# Side-chain swaps in a minibinder against a peptidase M41 domain

The target is a peptidase M41 domain-containing protein from Xanthobacter, and the sequence used may be just one domain of it. The site combines an exposed strand, a neighbouring strand and an adjacent helix.

Target sequence: MIATPAHEIPLDIRRKAVAVHEAGHALVALLHKRDVTGAALHPPHGLSGETRFAGAGELVLDLNARADRHFIEDAIVILLAGQIAEAHYWKQLAPLYIPRIDSHRTDDAEIHALRSHFALGPEQQAMFMGYCTDKASRIVLHPNAQAAIAEIATTLVDTLSIGRAALDEILARHEVAEGRLKFARHPWERRV

Starting binder, 64 residues: MDESDYLILIIKQRDEDGRTRYLIIVYIWGEGSRVGVYEIKDEESFERVLRRVRERLRRLARRR

A model of the two together, with the target as the first chain:
Amino acid sequence: MIATPAHEIPLDIRRKAVAVHEAGHALVALLHKRDVTGAALHPPHGLSGETRFAGAGELVLDLNARADRHFIEDAIVILLAGQIAEAHYWKQLAPLYIPRIDSHRTDDAEIHALRSHFALGPEQQAMFMGYCTDKASRIVLHPNAQAAIAEIATTLVDTLSIGRAALDEILARHEVAEGRLKFARHPWERRV
Amino acid sequence: MDESDYLILIIKQRDEDGRTRYLIIVYIWGEGSRVGVYEIKDEESFERVLRRVRERLRRLARRR
């Protein structure tokens, strides 16, 4: 398939893709109990955006500690969630629009930085990234999560920003909670 | 800019030689994506880079 040039994709479709990307970050971050304060699309066109967190000034993590390694793993899962949500949005529009894949450069750079301090060899690196991608995909592609992502994205397009209270209401309305999403089986989570 | 507008994420790891490596990620909200990523292999450089990052963020906070 040949990528669709950006100028051939309507602005509202491109803006929605950015909103879906940020909604993916926000949803997965909230499920990992991060202190999300909101999300926004950047003026004037909304062709970039951000998910915002409560700042603490400085946070120090030690990769020699297991809890801090888990924190970094979860950070990578959250970073992957944006591109996974966006890719799913574009897939639903295929073959009408097939965007250029390089729209995730900032997230990919941060993922690369984080994993270069964490993973050891190529095989372990591939397994680790596969695990993180699978974890993010199971959350993002769940029907309840997709419904919540769609509503968050619509709000972002309409108002350019969304706050924590509205995010919490949307997740609750669509029954997006850790226990609810865990009904989808993972190969090794079958037991209980 | 106050503390709710940014985060300095410092990730450290001690290697087999006992040396500590540092990664500094600076997030600033409302100005787009992340401002910078700094990979540092010695404590002296780490302290210098962190001091400069703190000073820049302090100046930005006073102007906002």

No assay lies behind this work: all structures and effects on binding are model predictions.

Initially, binder I8, I10 and K12 form backbone hydrogen bonds along target G57 to L63. The binder's second strand lies against the target helix bearing E110, L114 and H117, and the following loop reaches target E50 to F53. All swaps are made in the binder, starting from the running best.

## 1. I25G and G30K

The variant with I to G at position 25 and G to K at position 30 has an estimated affinity far below that of the starting design. Beforehand, second-strand I25 rests against target L114, and the backbone of loop residue G30 hydrogen-bonds to target E50. Afterwards, no reliable complex emerges. Lost hydrophobic contact or a strained loop could each be responsible, and neither swap is kept.

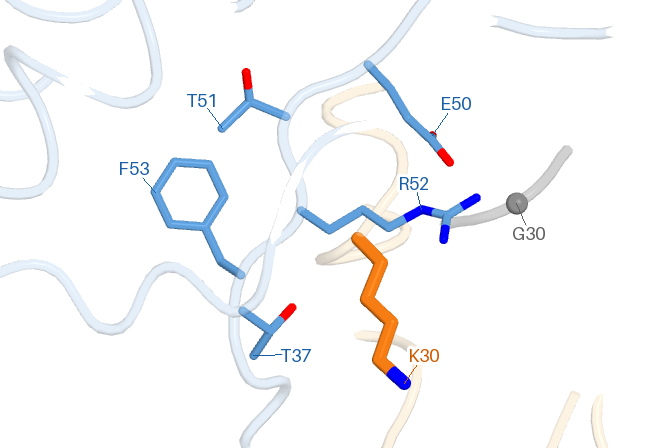
G30K, laid onto the earlier design's pose near target E50 to F53, with the old side chain gray, the new one orange and target residues blue. Only one of the repeated predictions is pictured each time, with dashes for its possible hydrogen bonds; some don't hold up in repeat predictions, and the text doesn't count them.

## 2. Y27K

Swapping Y to K at position 27 is predicted to tighten the binder's hold on the target. In the second strand, tyrosine touches and hydrogen-bonds to target E110. Lysine keeps the contact and forms a salt bridge, so charge pairing probably suits this spot better. Binder I25 also gains contact with E110, and W29 with target E50 and the T51 backbone, while binder L7 and K12 lose contact with target E58 and D62, respectively. This variant becomes the running best.

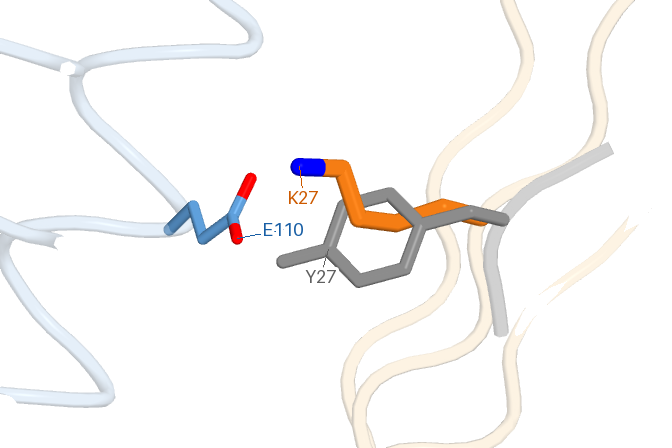
Y27K beside target E110.

## 3. I10R and Q13G

The sequence containing I to R at position 10 and Q to G at position 13, both in the first strand, is modelled to bind more tightly. R10 retains isoleucine's backbone bonds to target L59 and L61 and its contact with V60, and adds a salt bridge to E58. G13 largely gives up glutamine's contact with target L63 and its hydrogen bond to the H117 backbone, but binder R14 now bonds to that backbone. The salt bridge is a plausible contributor, though this variant cannot divide the credit. Both swaps are carried forward.

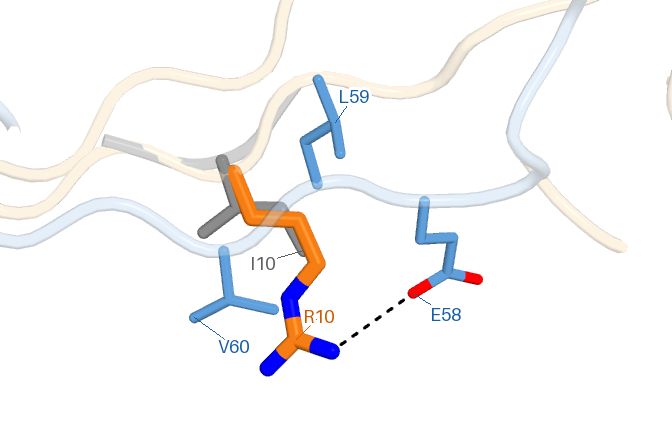
I10R with target E58, L59 and V60.

## 4. K12G

The variant with K to G at position 12 probably binds far worse, according to the model. K12 pairs through its backbone with target L61 and L63 and lies against D62, whereas the glycine variant has no dependable placement. Glycine can make the same backbone bonds, but its flexibility may destabilize the strand, and it offers D62 no side chain. K12 stays.

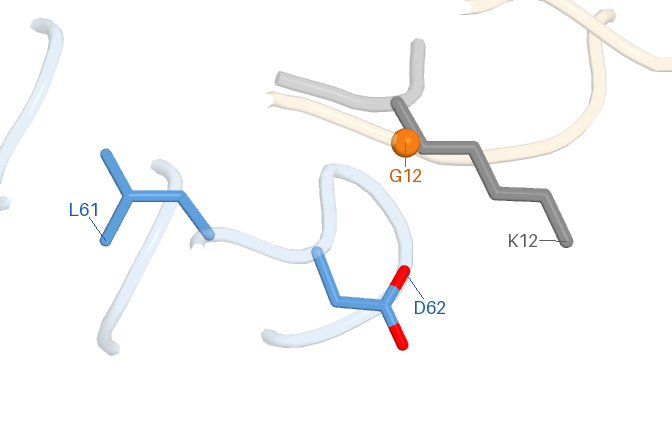
K12G next to target L61 and D62.

## 5. G36L

With G to L at position 36, the target is expected to find the binder an essentially unchanged partner. Neither residue makes lasting contact with the target from this third-strand position, which may explain why the extra bulk matters little. The swap is not adopted.

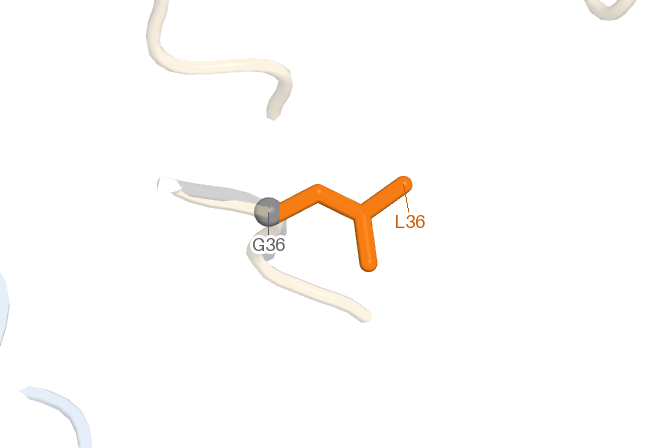
G36L, with no target residue near enough to be drawn.

## 6. I25V

For I to V at position 25, the estimated affinity is lower than that of the running best. Isoleucine touches target E110 and L114, while valine, one carbon shorter, reaches only E110. Both suit a strand, so the lost hydrophobic contact with L114 is the likely cost. I25 is retained.

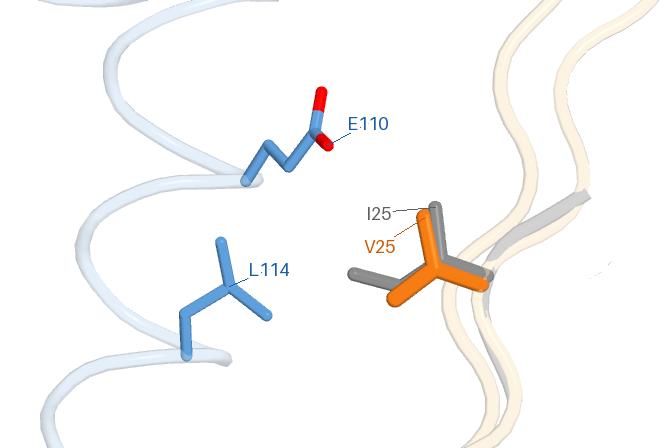
I25V beside target E110 and L114.

## 7. L7A and E16S

Swapping L to A at position 7 and E to S at position 16 leaves the predicted hold much looser. First-strand L7 lies against target L59, and loop residue E16 only grazes target A119 to P122. The variant cannot be placed with confidence. Trimming the leucine looks the likelier cause, but neither swap is tested alone, and both are dropped.

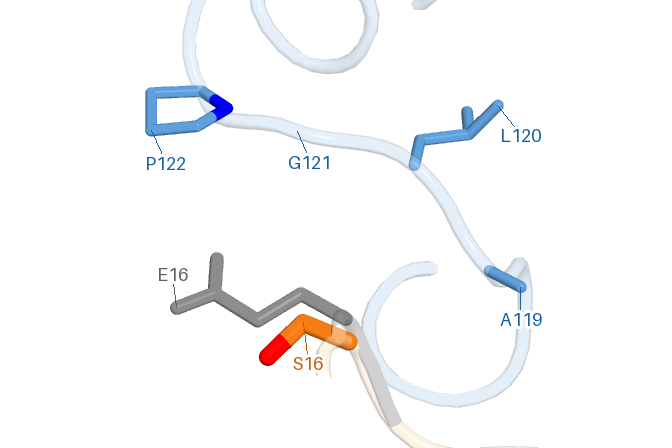
E16S near target A119, L120, G121 and P122.

## 8. I25A

The sequence containing I to A at position 25 is computed to bind far more loosely. Isoleucine's contacts with target E110 and L114 give way to an uncertain binding arrangement. Alanine removes more than valine and fares worse, suggesting that this position must fill the space against the target helix. I25 again stays.

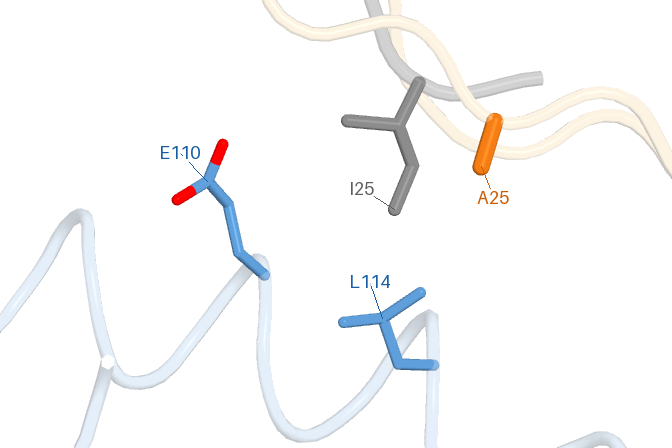
I25A with target E110 and L114.

## 9. I11M and L50K

The variant with I to M at position 11 and L to K at position 50 is predicted to bind much worse. First-strand I11 sits among target L61, L63 and I72, while L50, in the binder's helix, just brushes target E58. No trustworthy complex results. Methionine may fit the hydrophobic patch poorly, or lysine may disturb the binder's own fold. Neither is kept.

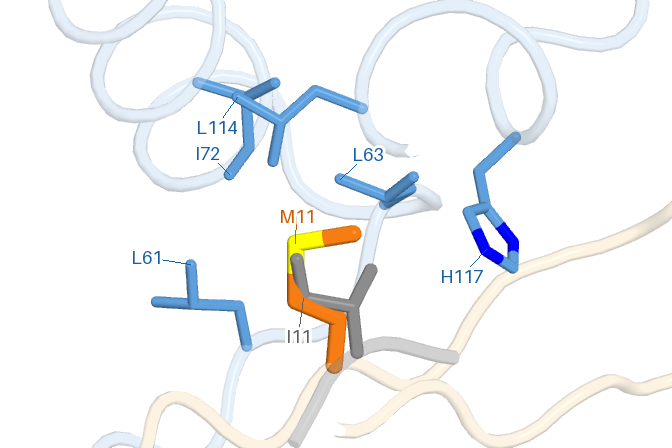
I11M among target L61, L63, I72, L114 and H117.

## 10. E3A

If E to A at position 3 is introduced, the target should, by prediction, find the binder about as tight a partner as before. Both residues merely skim target G55 to G57 from the binder's N-terminal loop, so the charge apparently contributes little. The running best is unchanged.

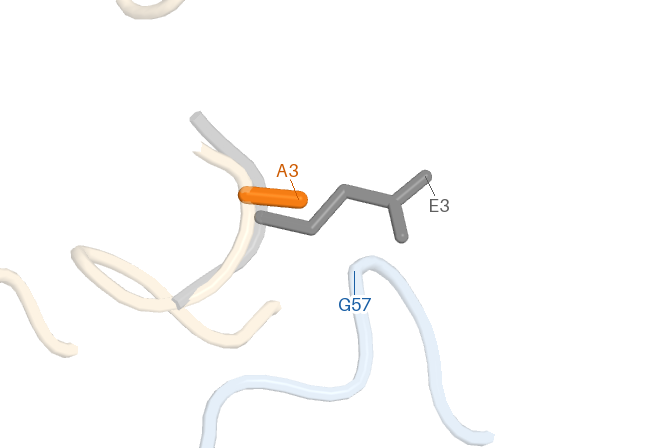
E3A near target G57.

## 11. L9Y and R54F

With L to Y at position 9 and R to F at position 54, the estimated affinity falls far below that of the running best. First-strand L9 contacts target L59, and helical R54 forms a salt bridge with target E58. The variant has no well-defined placement. Tyrosine may crowd the hydrophobic patch, and phenylalanine cannot pair with an acid, but these effects are not separable. Both swaps are discarded.

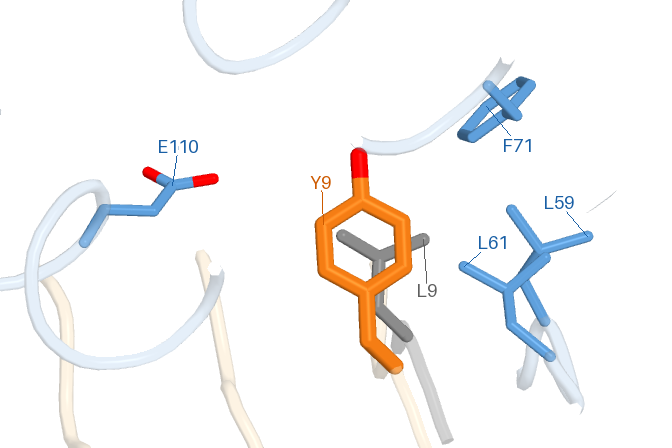
L9Y with target L59, L61, F71 and E110.

## 12. Y6N and R21F

Swapping Y to N at position 6 and R to F at position 21 greatly loosens the modelled hold. First-strand Y6 covers target G57, whereas asparagine only grazes G55. In the second strand, F21 lies against target L63 and H117, where arginine scarcely reaches H117. The binder also sits differently on the target, so these new contacts belong to another arrangement and cannot be counted as simple additions. Neither swap is kept, and their separate effects are unknown.

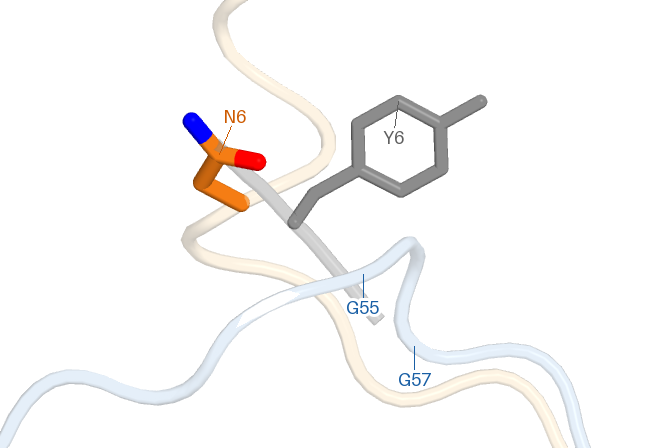
Y6N near target G55 and G57.

## 13. W29H

The sequence containing W to H at position 29 is expected to bind far more loosely. From the loop after the second strand, tryptophan spreads over target E50, R52 and F53 and hydrogen-bonds to the T51 backbone. With histidine, no reliable complex forms. Its smaller, more polar ring presumably cannot cover that surface and reach the backbone together. W29 remains.

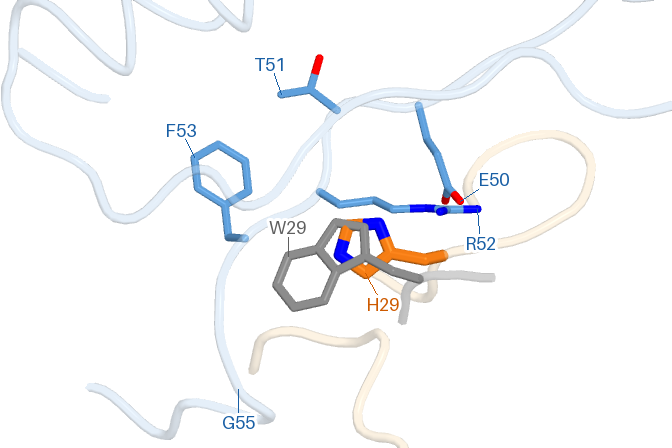
W29H beside target E50 to F53 and G55.

## 14. E39D

The variant with E to D at position 39 probably binds about equally in the model. Third-strand glutamate leans against target A113 and H117, and the shorter aspartate hydrogen-bonds to H117 instead. The two interactions appear roughly interchangeable, and E39 stays.

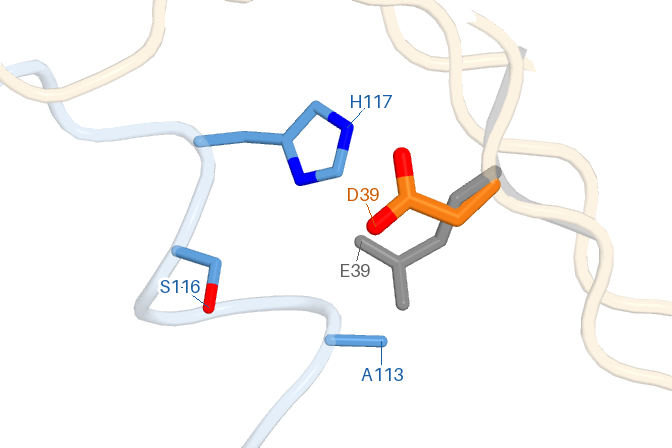
E39D with target A113, S116 and H117.

## 15. R10G

Given R to G at position 10, the target is predicted to find the binder a looser partner. Glycine preserves the backbone bonds to target L59 and L61 but loses the E58 salt bridge and the V60 contact, and new contacts from binder L7 and L50 to E58 apparently fail to compensate. The side chain therefore seems to matter, although charge, packing and strand stiffness all change together. R10 is kept.

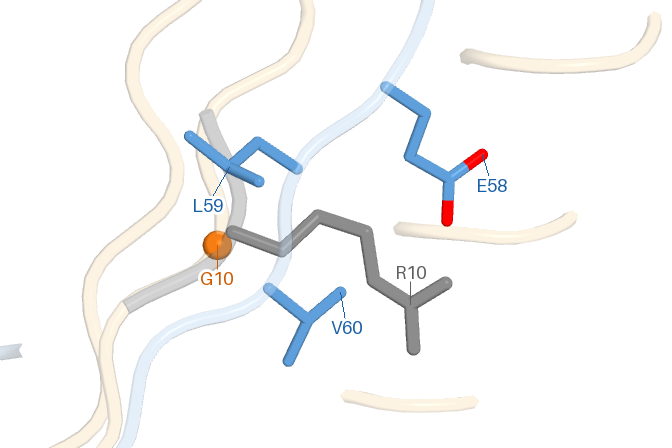
R10G beside target E58, L59 and V60.

## 16. I25M and W29H

For I to M at position 25 with W to H at position 29, the estimated affinity is far below that of the running best. The complex becomes uncertain, leaving no clear counterpart to the I25 contacts with target E110 and L114 or the W29 contacts with target E50 to F53. Histidine alone has a similar effect, so this says little about methionine at position 25. Neither swap is adopted.

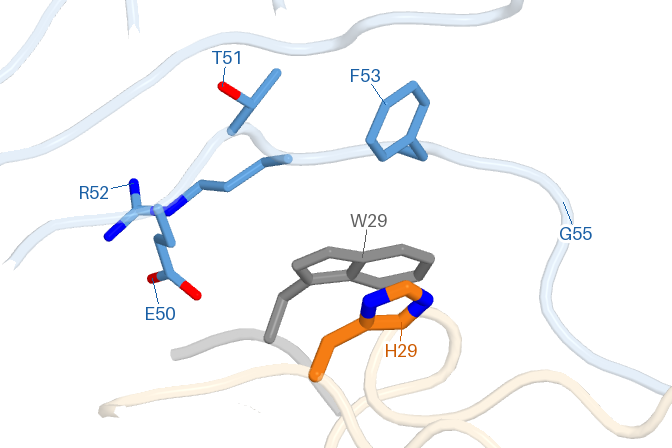
W29H near target E50, T51, R52 and F53.

## 17. L9M and A61L

Swapping L to M at position 9 and A to L at position 61 tightens the predicted hold. M9 touches target L59 just as leucine does, and neither residue at position 61, in the binder's helix, steadily meets the target. Binder S4 gains a backbone hydrogen bond with target G55. Flexible methionine might settle better, or leucine might steady the helix, but the contacts do not show which swap helps. Both enter the running best.

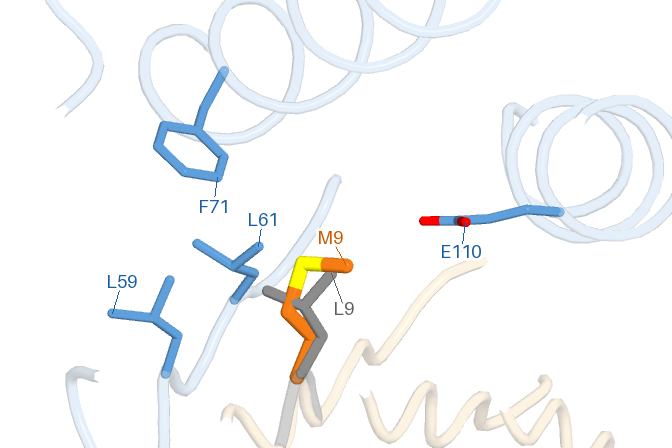
L9M with target L59, L61, F71 and E110.

## 18. K12L and S33H

The sequence containing K to L at position 12 and S to H at position 33 is computed to bind much more loosely. L12 keeps lysine's backbone bonds and its contact with target D62, but has no charge to complement that acid. In the loop, H33 still touches target E50 but loses serine's hydrogen bond to it. Binder R14 also loses its backbone bonds to target H117 and A119. Several polar losses may add up, with neither swap isolated. Both are dropped.

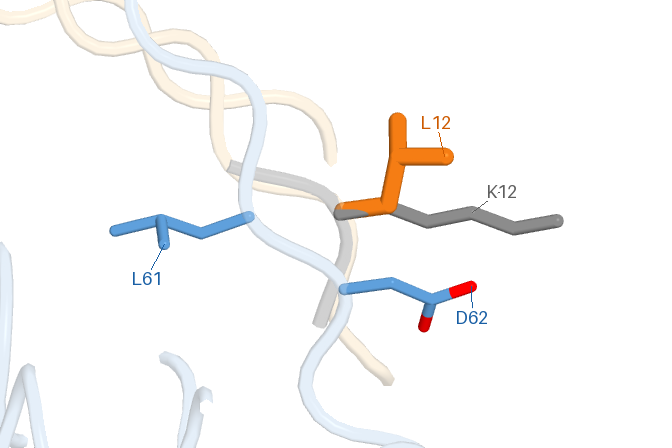
K12L beside target L61 and D62.

## The best design and what the target wants

The overall best is variant 17, which carries Y27K, I10R, Q13G, L9M and A61L. It has a confidently modelled interface and is predicted to bind far better than the starting design.

Final sequence: MDESDYLIMRIKGRDEDGRTRYLIIVKIWGEGSRVGVYEIKDEESFERVLRRVRERLRRLLRRR

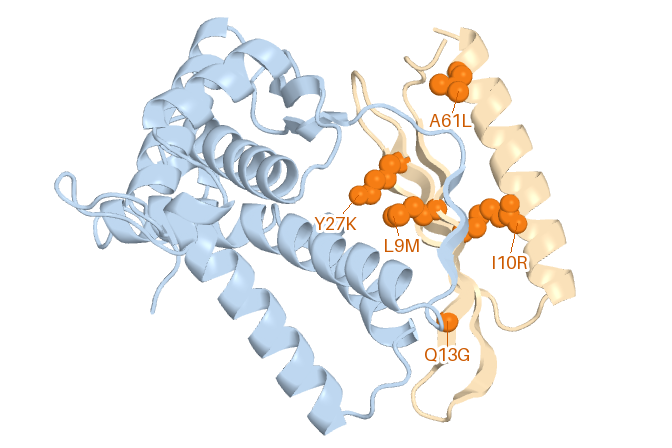
The whole final complex, with the target pale blue, the binder pale orange and side chains that differ from the start as orange spheres.

The predictions favor a binder strand that pairs with target G57 to L63 through positions 8, 10 and 12. They favor positive side chains facing the target's acids, most clearly binder K27 at target E110, with support for R10 at E58. Binder R54 and K12, beside target E58 and D62, are also worth keeping, though the role of their charges is not isolated.

The favored hydrophobic contacts are binder I25 against target L114 and the large ring of W29 across target E50 to F53. Binder M9 and I11 supply nonpolar side chains to target L59, L61 and L63, with weaker evidence on the exact residues needed.

The predictions argue against glycine at binder positions 10 and 12, smaller side chains at 25 and histidine at 29. Positions 3, 36 and 39 tolerate the swaps tried, without predicted gain.